Student: The target is D-dopachrome decarboxylase: MPFLDLESNLPAERFPEEFVKKLCSTAAQALGKPEERVNVSIRPGLPMLIGGSMTPCVQLLISSIGVVGTAEQNKGHSAKFFEFLTRELKLPEDRIILRFFPLETWQVGKKGTVMTFL

The starting nanobody is: DVQLVESGGGLVQAGGSLRLSCAASGFTFSKTIMYWGRQAPGKGREWVSGIFGGGSFKAYAKSVKGRFTISRDNAKNTLYLQMNNLKPEDTALYYCARFHPTIDELMYWGQGTQVTVSS

A model of the two together, with the target as the first chain:
Amino acid sequence: MPFLDLESNLPAERFPEEFVKKLCSTAAQALGKPEERVNVSIRPGLPMLIGGSMTPCVQLLISSIGVVGTAEQNKGHSAKFFEFLTRELKLPEDRIILRFFPLETWQVGKKGTVMTFL
Amino acid sequence: DVQLVESGGGLVQAGGSLRLSCAASGFTFSKTIMYWGRQAPGKGREWVSGIFGGGSFKAYAKSVKGRFTISRDNAKNTLYLQMNNLKPEDTALYYCARFHPTIDELMYWGQGTQVTVSS
């Protein structure tokens, strides 16, 4: 079950419904997960610094049960998310940071329990 | 239609000061992150400073920190750059910027005002 949390200083108008759907599809393909299991949240218009600069930037947190546990896996994921973000947002690569967090089933709450028991 | 018009540039001796202004229209200025950038002859465009819509969150390029101060007057739709202790390497075309109104481009730039610092 992937979770994608995007933070940016770009205004909300730069993240229309079409962008959110494309990010969801890109994540499903990149992570090898069903699209209906991908969860996306966008936090635009934030005060942000990357490399000491307020120029347009994005930080994407990618949390998942499985598939983000190794450097090799994440290198592959990083290439796909960077290609997407540079294309869709017109950002230079040095204005993008990805963070990967492997999750265990007991760390994800759903239906009043944890994914371990679902 | 978005318009950004810079003024206040000129020729100044090293160690001197200038105050640049950027008159903005065609958008909700008080909700828009604003930037100053510059381009020296033969060089790429360089970020100088940025300020959040409310005016309290500001950031500066390392090369100008402590010498330049960004500010805004939301009642007058005007962005400012106070430049102190100017150096010859500050010589550039200075322009204000914001996010472009369309998703096909990243930034909307003004036409700029020339600052020339003589030694």

Where do they meet?

Tutor: Mostly on target loops, around N9 to R14, G45 to P56, and L91. Every structure and binding outcome here is computed rather than measured.

Student: Take F99R, in the binder's CDR3, where F99 rests on target P11. Does it improve on the parent sequence, meaning the best design so far?

Tutor: No, predicted binding declines sharply, and no reliable pose emerges. A charged side chain probably suits this nonpolar contact poorly.

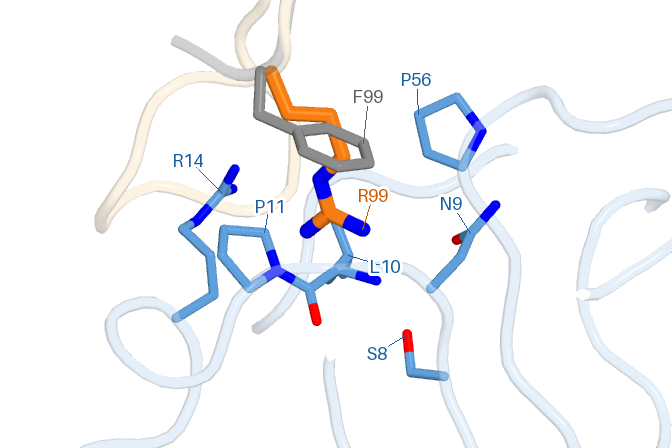
F99R overlaid on the parent pose near target P11 and R14, with the old side chain gray, the new orange and target residues blue. Here and below, any dashes link polar atoms that lie close in one sampled model; the description keeps to bonds found in a majority of the models.

Student: CDR3's L106 lies against target P56 and L91. Suppose L106Y is introduced: what happens to binding?

Tutor: It would probably weaken greatly. The binder's placement becomes uncertain, perhaps because a rigid ring with a polar tip fits this greasy patch less well than leucine.

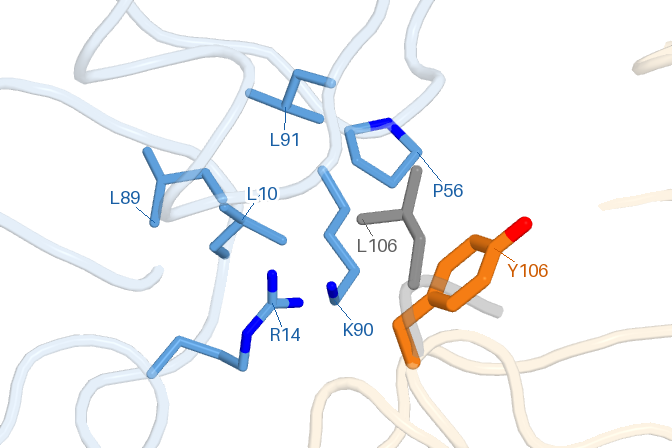
L106Y beside target P56 and L91.

Student: In CDR3, T102 grazes target R14 and I103 packs against it. Does T102S/I103P make the binder stickier?

Tutor: Yes, stickier by prediction, and this becomes the parent sequence. Both new residues only brush target R14, with P103 also brushing target K90. Binder I33 and W47 lose contact with target N9 and M54, respectively. Proline may steady the loop, but neither edit can be credited alone.

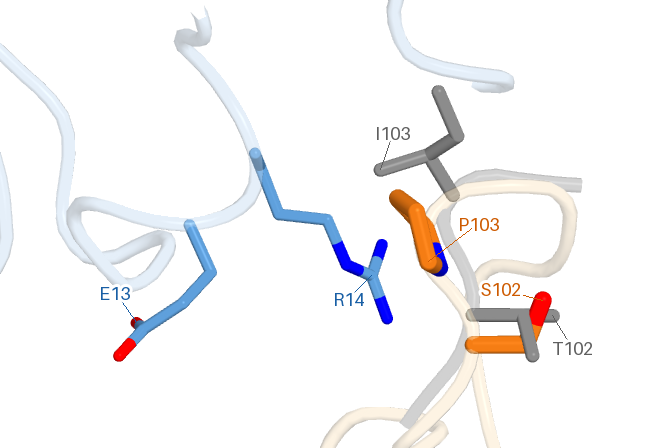
T102S/I103P near target E13 and R14.

Student: G50A/P103I changes that proline and CDR2's G50, which skims target M54. Does this variant bind more tightly?

Tutor: No, it is predicted to bind far less tightly, with no dependable pose. Alanine could crowd the interface, or losing proline could loosen CDR3; this round cannot separate them.

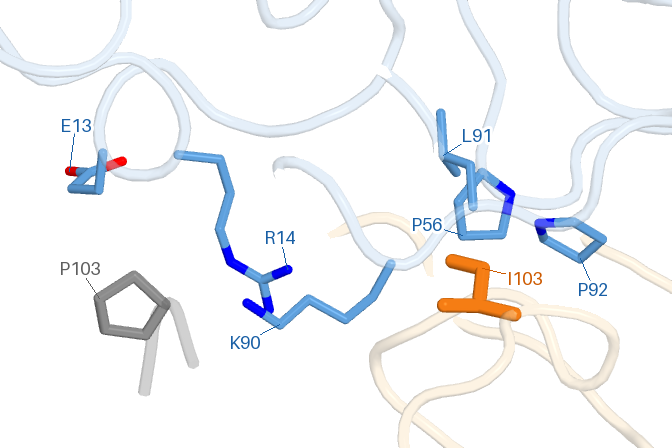
P103I overlaid on the parent pose near target R14 and K90.

Student: The backbone of CDR3's E105 hydrogen-bonds to target R14. Does E105P improve binding?

Tutor: No, computed binding falls steeply, and the complex is unresolved. Proline restricts backbone angles and lacks an amide hydrogen, so it may distort the stretch that meets target R14.

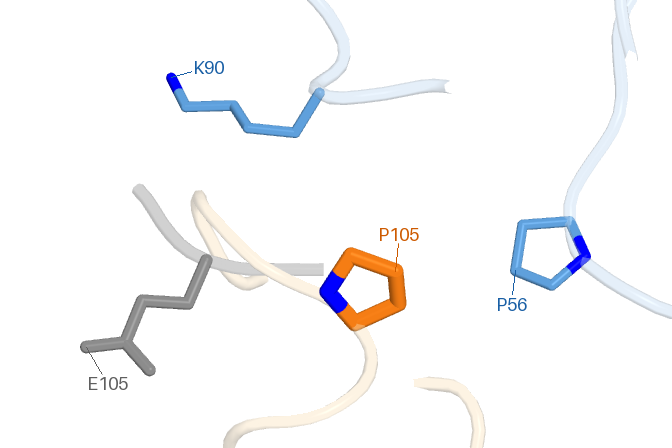
E105P overlaid on the parent pose near target P56 and K90.

Student: CDR2's F52 covers target L46, P47 and M54, while CDR3's H100 hydrogen-bonds through its backbone to target R14. What would F52T/H100T do?

Tutor: Binding would probably weaken a great deal. No trustworthy pose remains to show why, and either ring's replacement could be responsible.

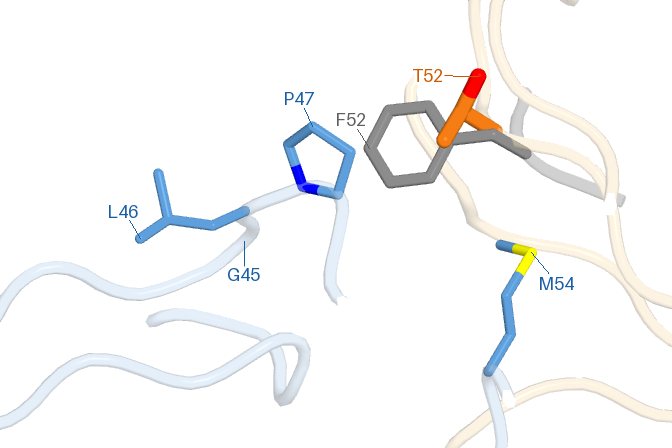
F52T beside target L46, P47 and M54.

Student: Binder L106 now contacts target P56, K90 and L91, with a backbone hydrogen bond to target R14. Is L106W stickier?

Tutor: No, less sticky in the model. Tryptophan contacts target P56, L91 and P92 but loses the hydrogen bond. Binder W47 gains target G52, while binder F99 loses target N9, L10 and P56. The ring may displace the neighbouring part of CDR3, though size alone cannot explain tyrosine's larger drop.

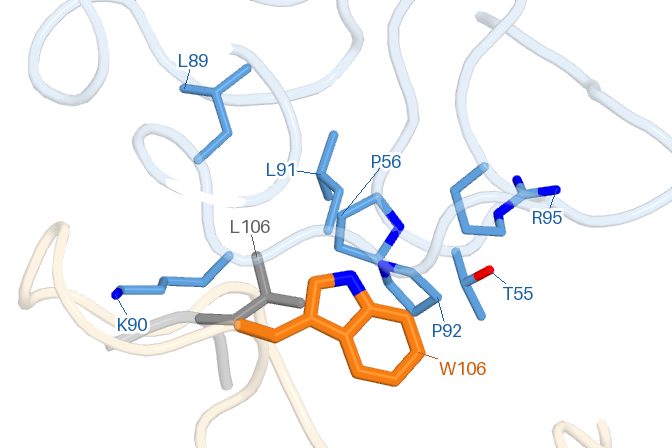
L106W among target P56, L91 and P92.

Student: Does F52I, replacing the binder's ring over target L46, P47 and M54, bind more tightly?

Tutor: No, about as tightly by prediction, so the parent sequence keeps F52. Isoleucine merely grazes target M54, suggesting that the ring's packing is dispensable, at least with a hydrophobic replacement.

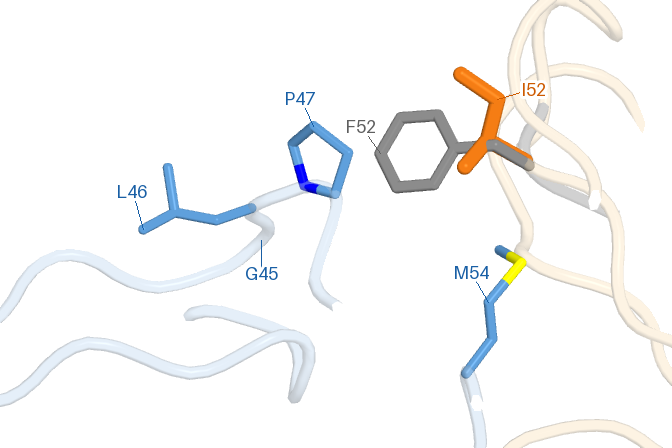
F52I beside target L46, P47 and M54.

Student: Binder G50 lies just within reach of target M54. Does G50I improve on the parent sequence?

Tutor: No, predicted binding declines severely, without a convincing pose. There may be no room for a side chain, which would also fit the round containing G50A.

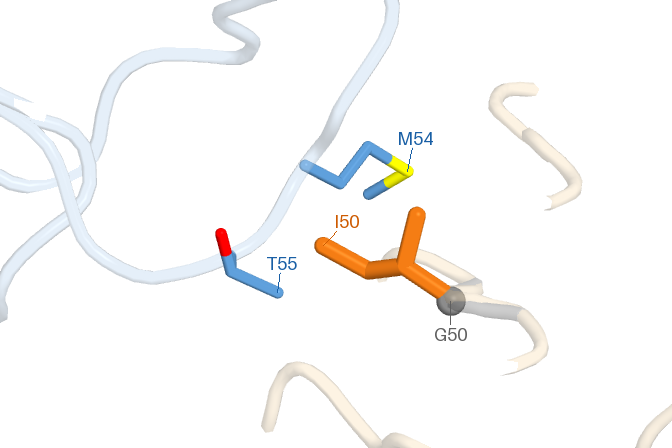
G50I overlaid on the parent pose near target M54 and T55.

Student: Binder P103 lightly touches target R14 and K90. Suppose the edit is P103D?

Tutor: Binding would probably be much weaker. Despite those positively charged neighbours, aspartate yields no reliable pose. Loop shape may matter more here than charge pairing.

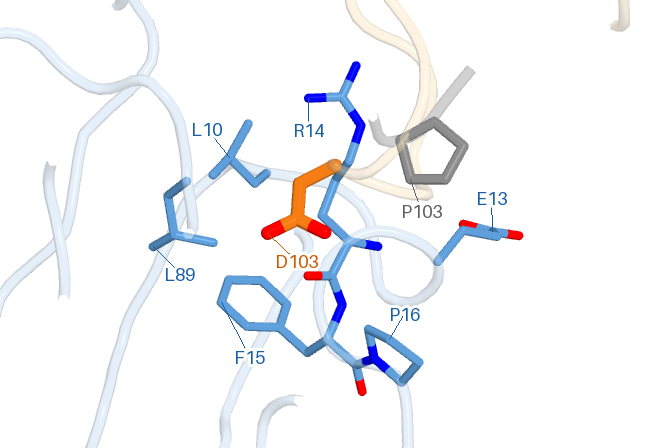
P103D overlaid on the parent pose near target E13 and R14.

Student: Does P103W, at that same glancing contact, make the binder stickier?

Tutor: No, it is predicted to be far less sticky, and its position is unclear. Tryptophan offers more surface but presumably sacrifices proline's backbone constraint and may crowd the loop.

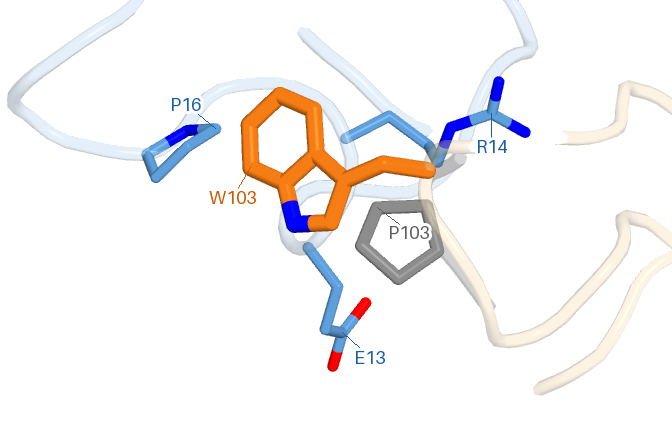
P103W near target E13, R14 and P16.

Student: Binder F99 currently contacts target N9, L10, P11 and P56. Does F99V bind more tightly?

Tutor: Yes, more tightly in the model, and it joins the parent sequence. Valine keeps target L10 and P11, while a backbone hydrogen bond to target R14 passes from binder L106 to S102. A compact hydrophobic residue may let CDR3 settle more comfortably.

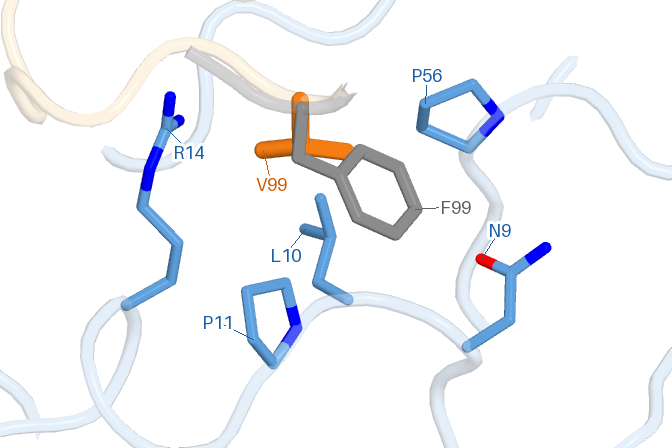
F99V beside target L10, P11 and R14.

Student: CDR1's Y35 presses on target M54 and T55 and hydrogen-bonds to that methionine's backbone. Does Y35V improve binding?

Tutor: No, computed binding drops heavily. Valine makes no lasting target contact, and binder F52 loses target M54, although binder W47 gains target G52. Valine seems too short, and it has no hydroxyl for the hydrogen bond.

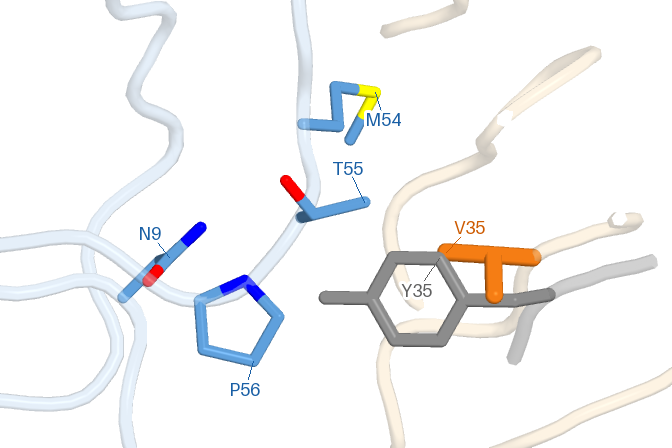
Y35V near target M54 and T55.

Student: Binder F52 sits on target L46, P47 and M54, and CDR3's M107 on target P56. What would happen with F52T/M107E?

Tutor: Binding would likely weaken greatly. Threonine retains only target P47, and glutamate stays against target P56. Binder F57 loses target M48, though binder Y35 gains target P56 and binder W47 gains target G52 and M54. Since F52I is tolerated, placing a charge against proline is a plausible culprit, but neither edit is isolated.

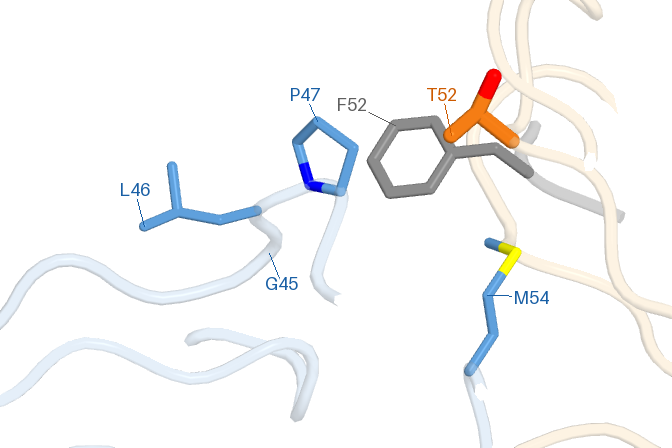
F52T near target L46, P47 and M54.

Student: Binder H100 has that backbone hydrogen bond to target R14. Is H100T alone stickier?

Tutor: No, much less sticky by prediction. Yet the bond survives, and binder V99 and P101 gain target P56 and E13, respectively. The contacts don't explain the loss, but this edit might suffice to account for the F52T/H100T result.

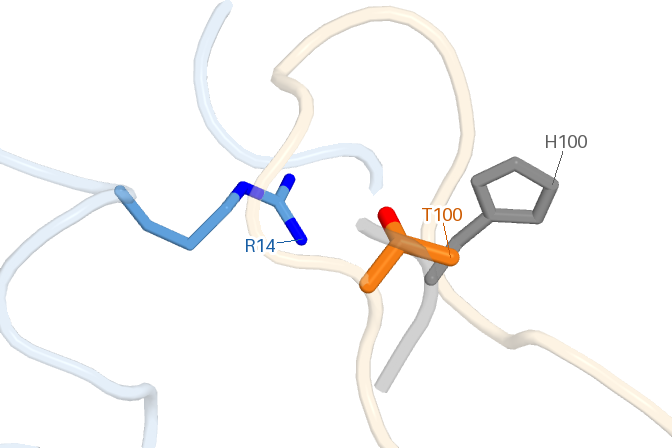
H100T beside target R14.

Student: Binder V99 rests on target L10 and P11, while binder P103 skims target R14 and K90. Does V99G/P103Y bind more tightly?

Tutor: No, far less tightly in the model, with no credible pose. Glycine removes a packing side chain and tyrosine removes proline's rigidity; either could unsettle CDR3.

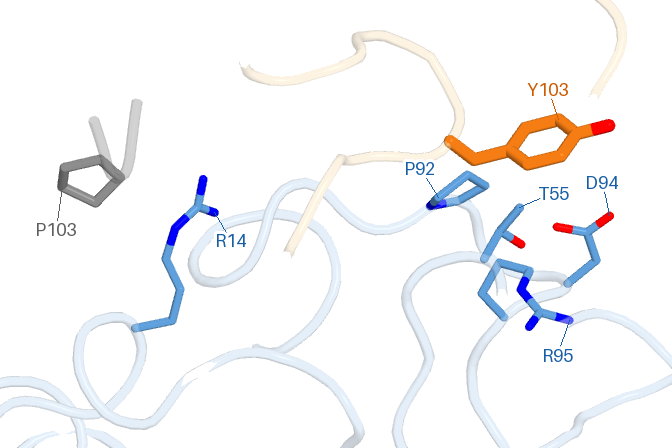
P103Y overlaid on the parent pose near target R14, P92 and R95.

Student: CDR2's K58 only brushes target M54. Does K58I improve on the parent sequence?

Tutor: Yes, predicted binding improves, and the edit is kept. Isoleucine has no persistent target contact, but the binder's framework W47 regains target M54. The benefit may be indirect, with a beta-branched residue supporting the strand that carries binder F57 and A59.

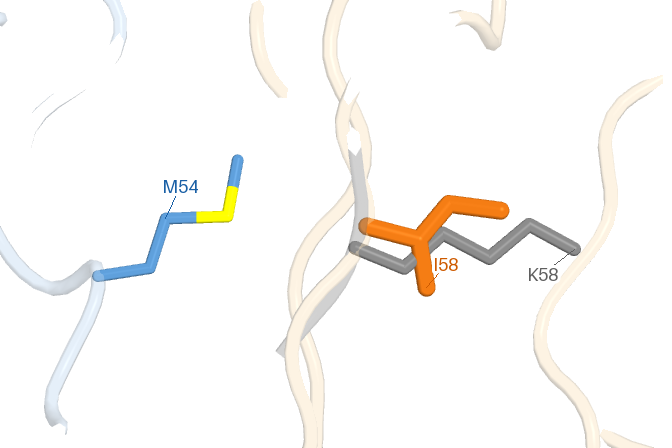
K58I near target M54.

Student: Suppose V99M replaces the binder's valine against target L10 and P11. What happens?

Tutor: Binding would probably weaken, so valine stays. Methionine contacts target N9, L10 and P56 but loses P11, while binder W47 gains target G52. As with phenylalanine, longer reach seems less useful than a compact fit.

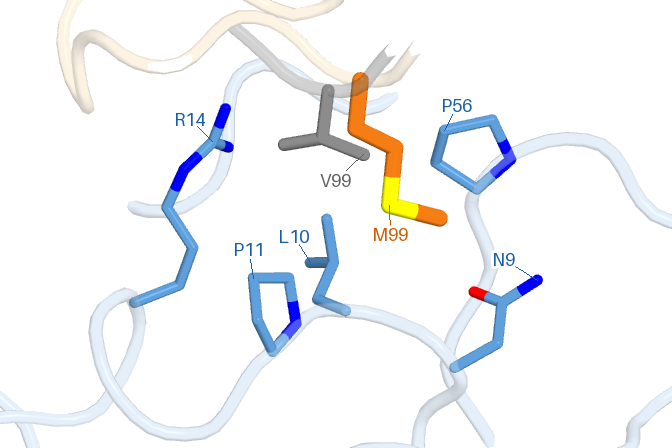
V99M among target N9, L10, P11 and P56.

Student: Which design ranks best overall?

Tutor: The one carrying K58I/F99V/T102S/I103P, predicted to bind far better than the start, with a confidently modelled interface: DVQLVESGGGLVQAGGSLRLSCAASGFTFSKTIMYWGRQAPGKGREWVSGIFGGGSFIAYAKSVKGRFTISRDNAKNTLYLQMNNLKPEDTALYYCARVHPSPDELMYWGQGTQVTVSS

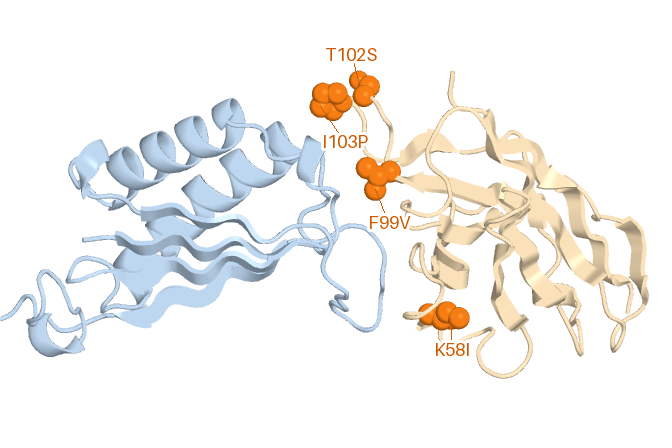
The final complex, with the target pale blue, the binder pale orange and side chains differing from the start as orange spheres.

Student: What does this target want from a binder?

Tutor: The predictions favor a hydrophobic cradle for target M54, built from binder Y35, W47, F52, F57 and A59. Tyrosine at 35 supplies both reach and a hydrogen bond, whereas 52 tolerates isoleucine. Nearby, they favor glycine at 50 and isoleucine at 58.

In CDR3, they favor compact V99 against target L10 and P11, leucine at 106 against target P56 and L91, and probably nonpolar M107 on target P56. The backbones of binder H100, S102 and E105 hold target R14, with histidine preferred at 100 and S102 and P103 favored as a pair.

They argue against bulk at binder position 50, shortening Y35, long or charged residues at 99, aspartate or large aromatics at 103, proline at 105, and aromatic rings at 106.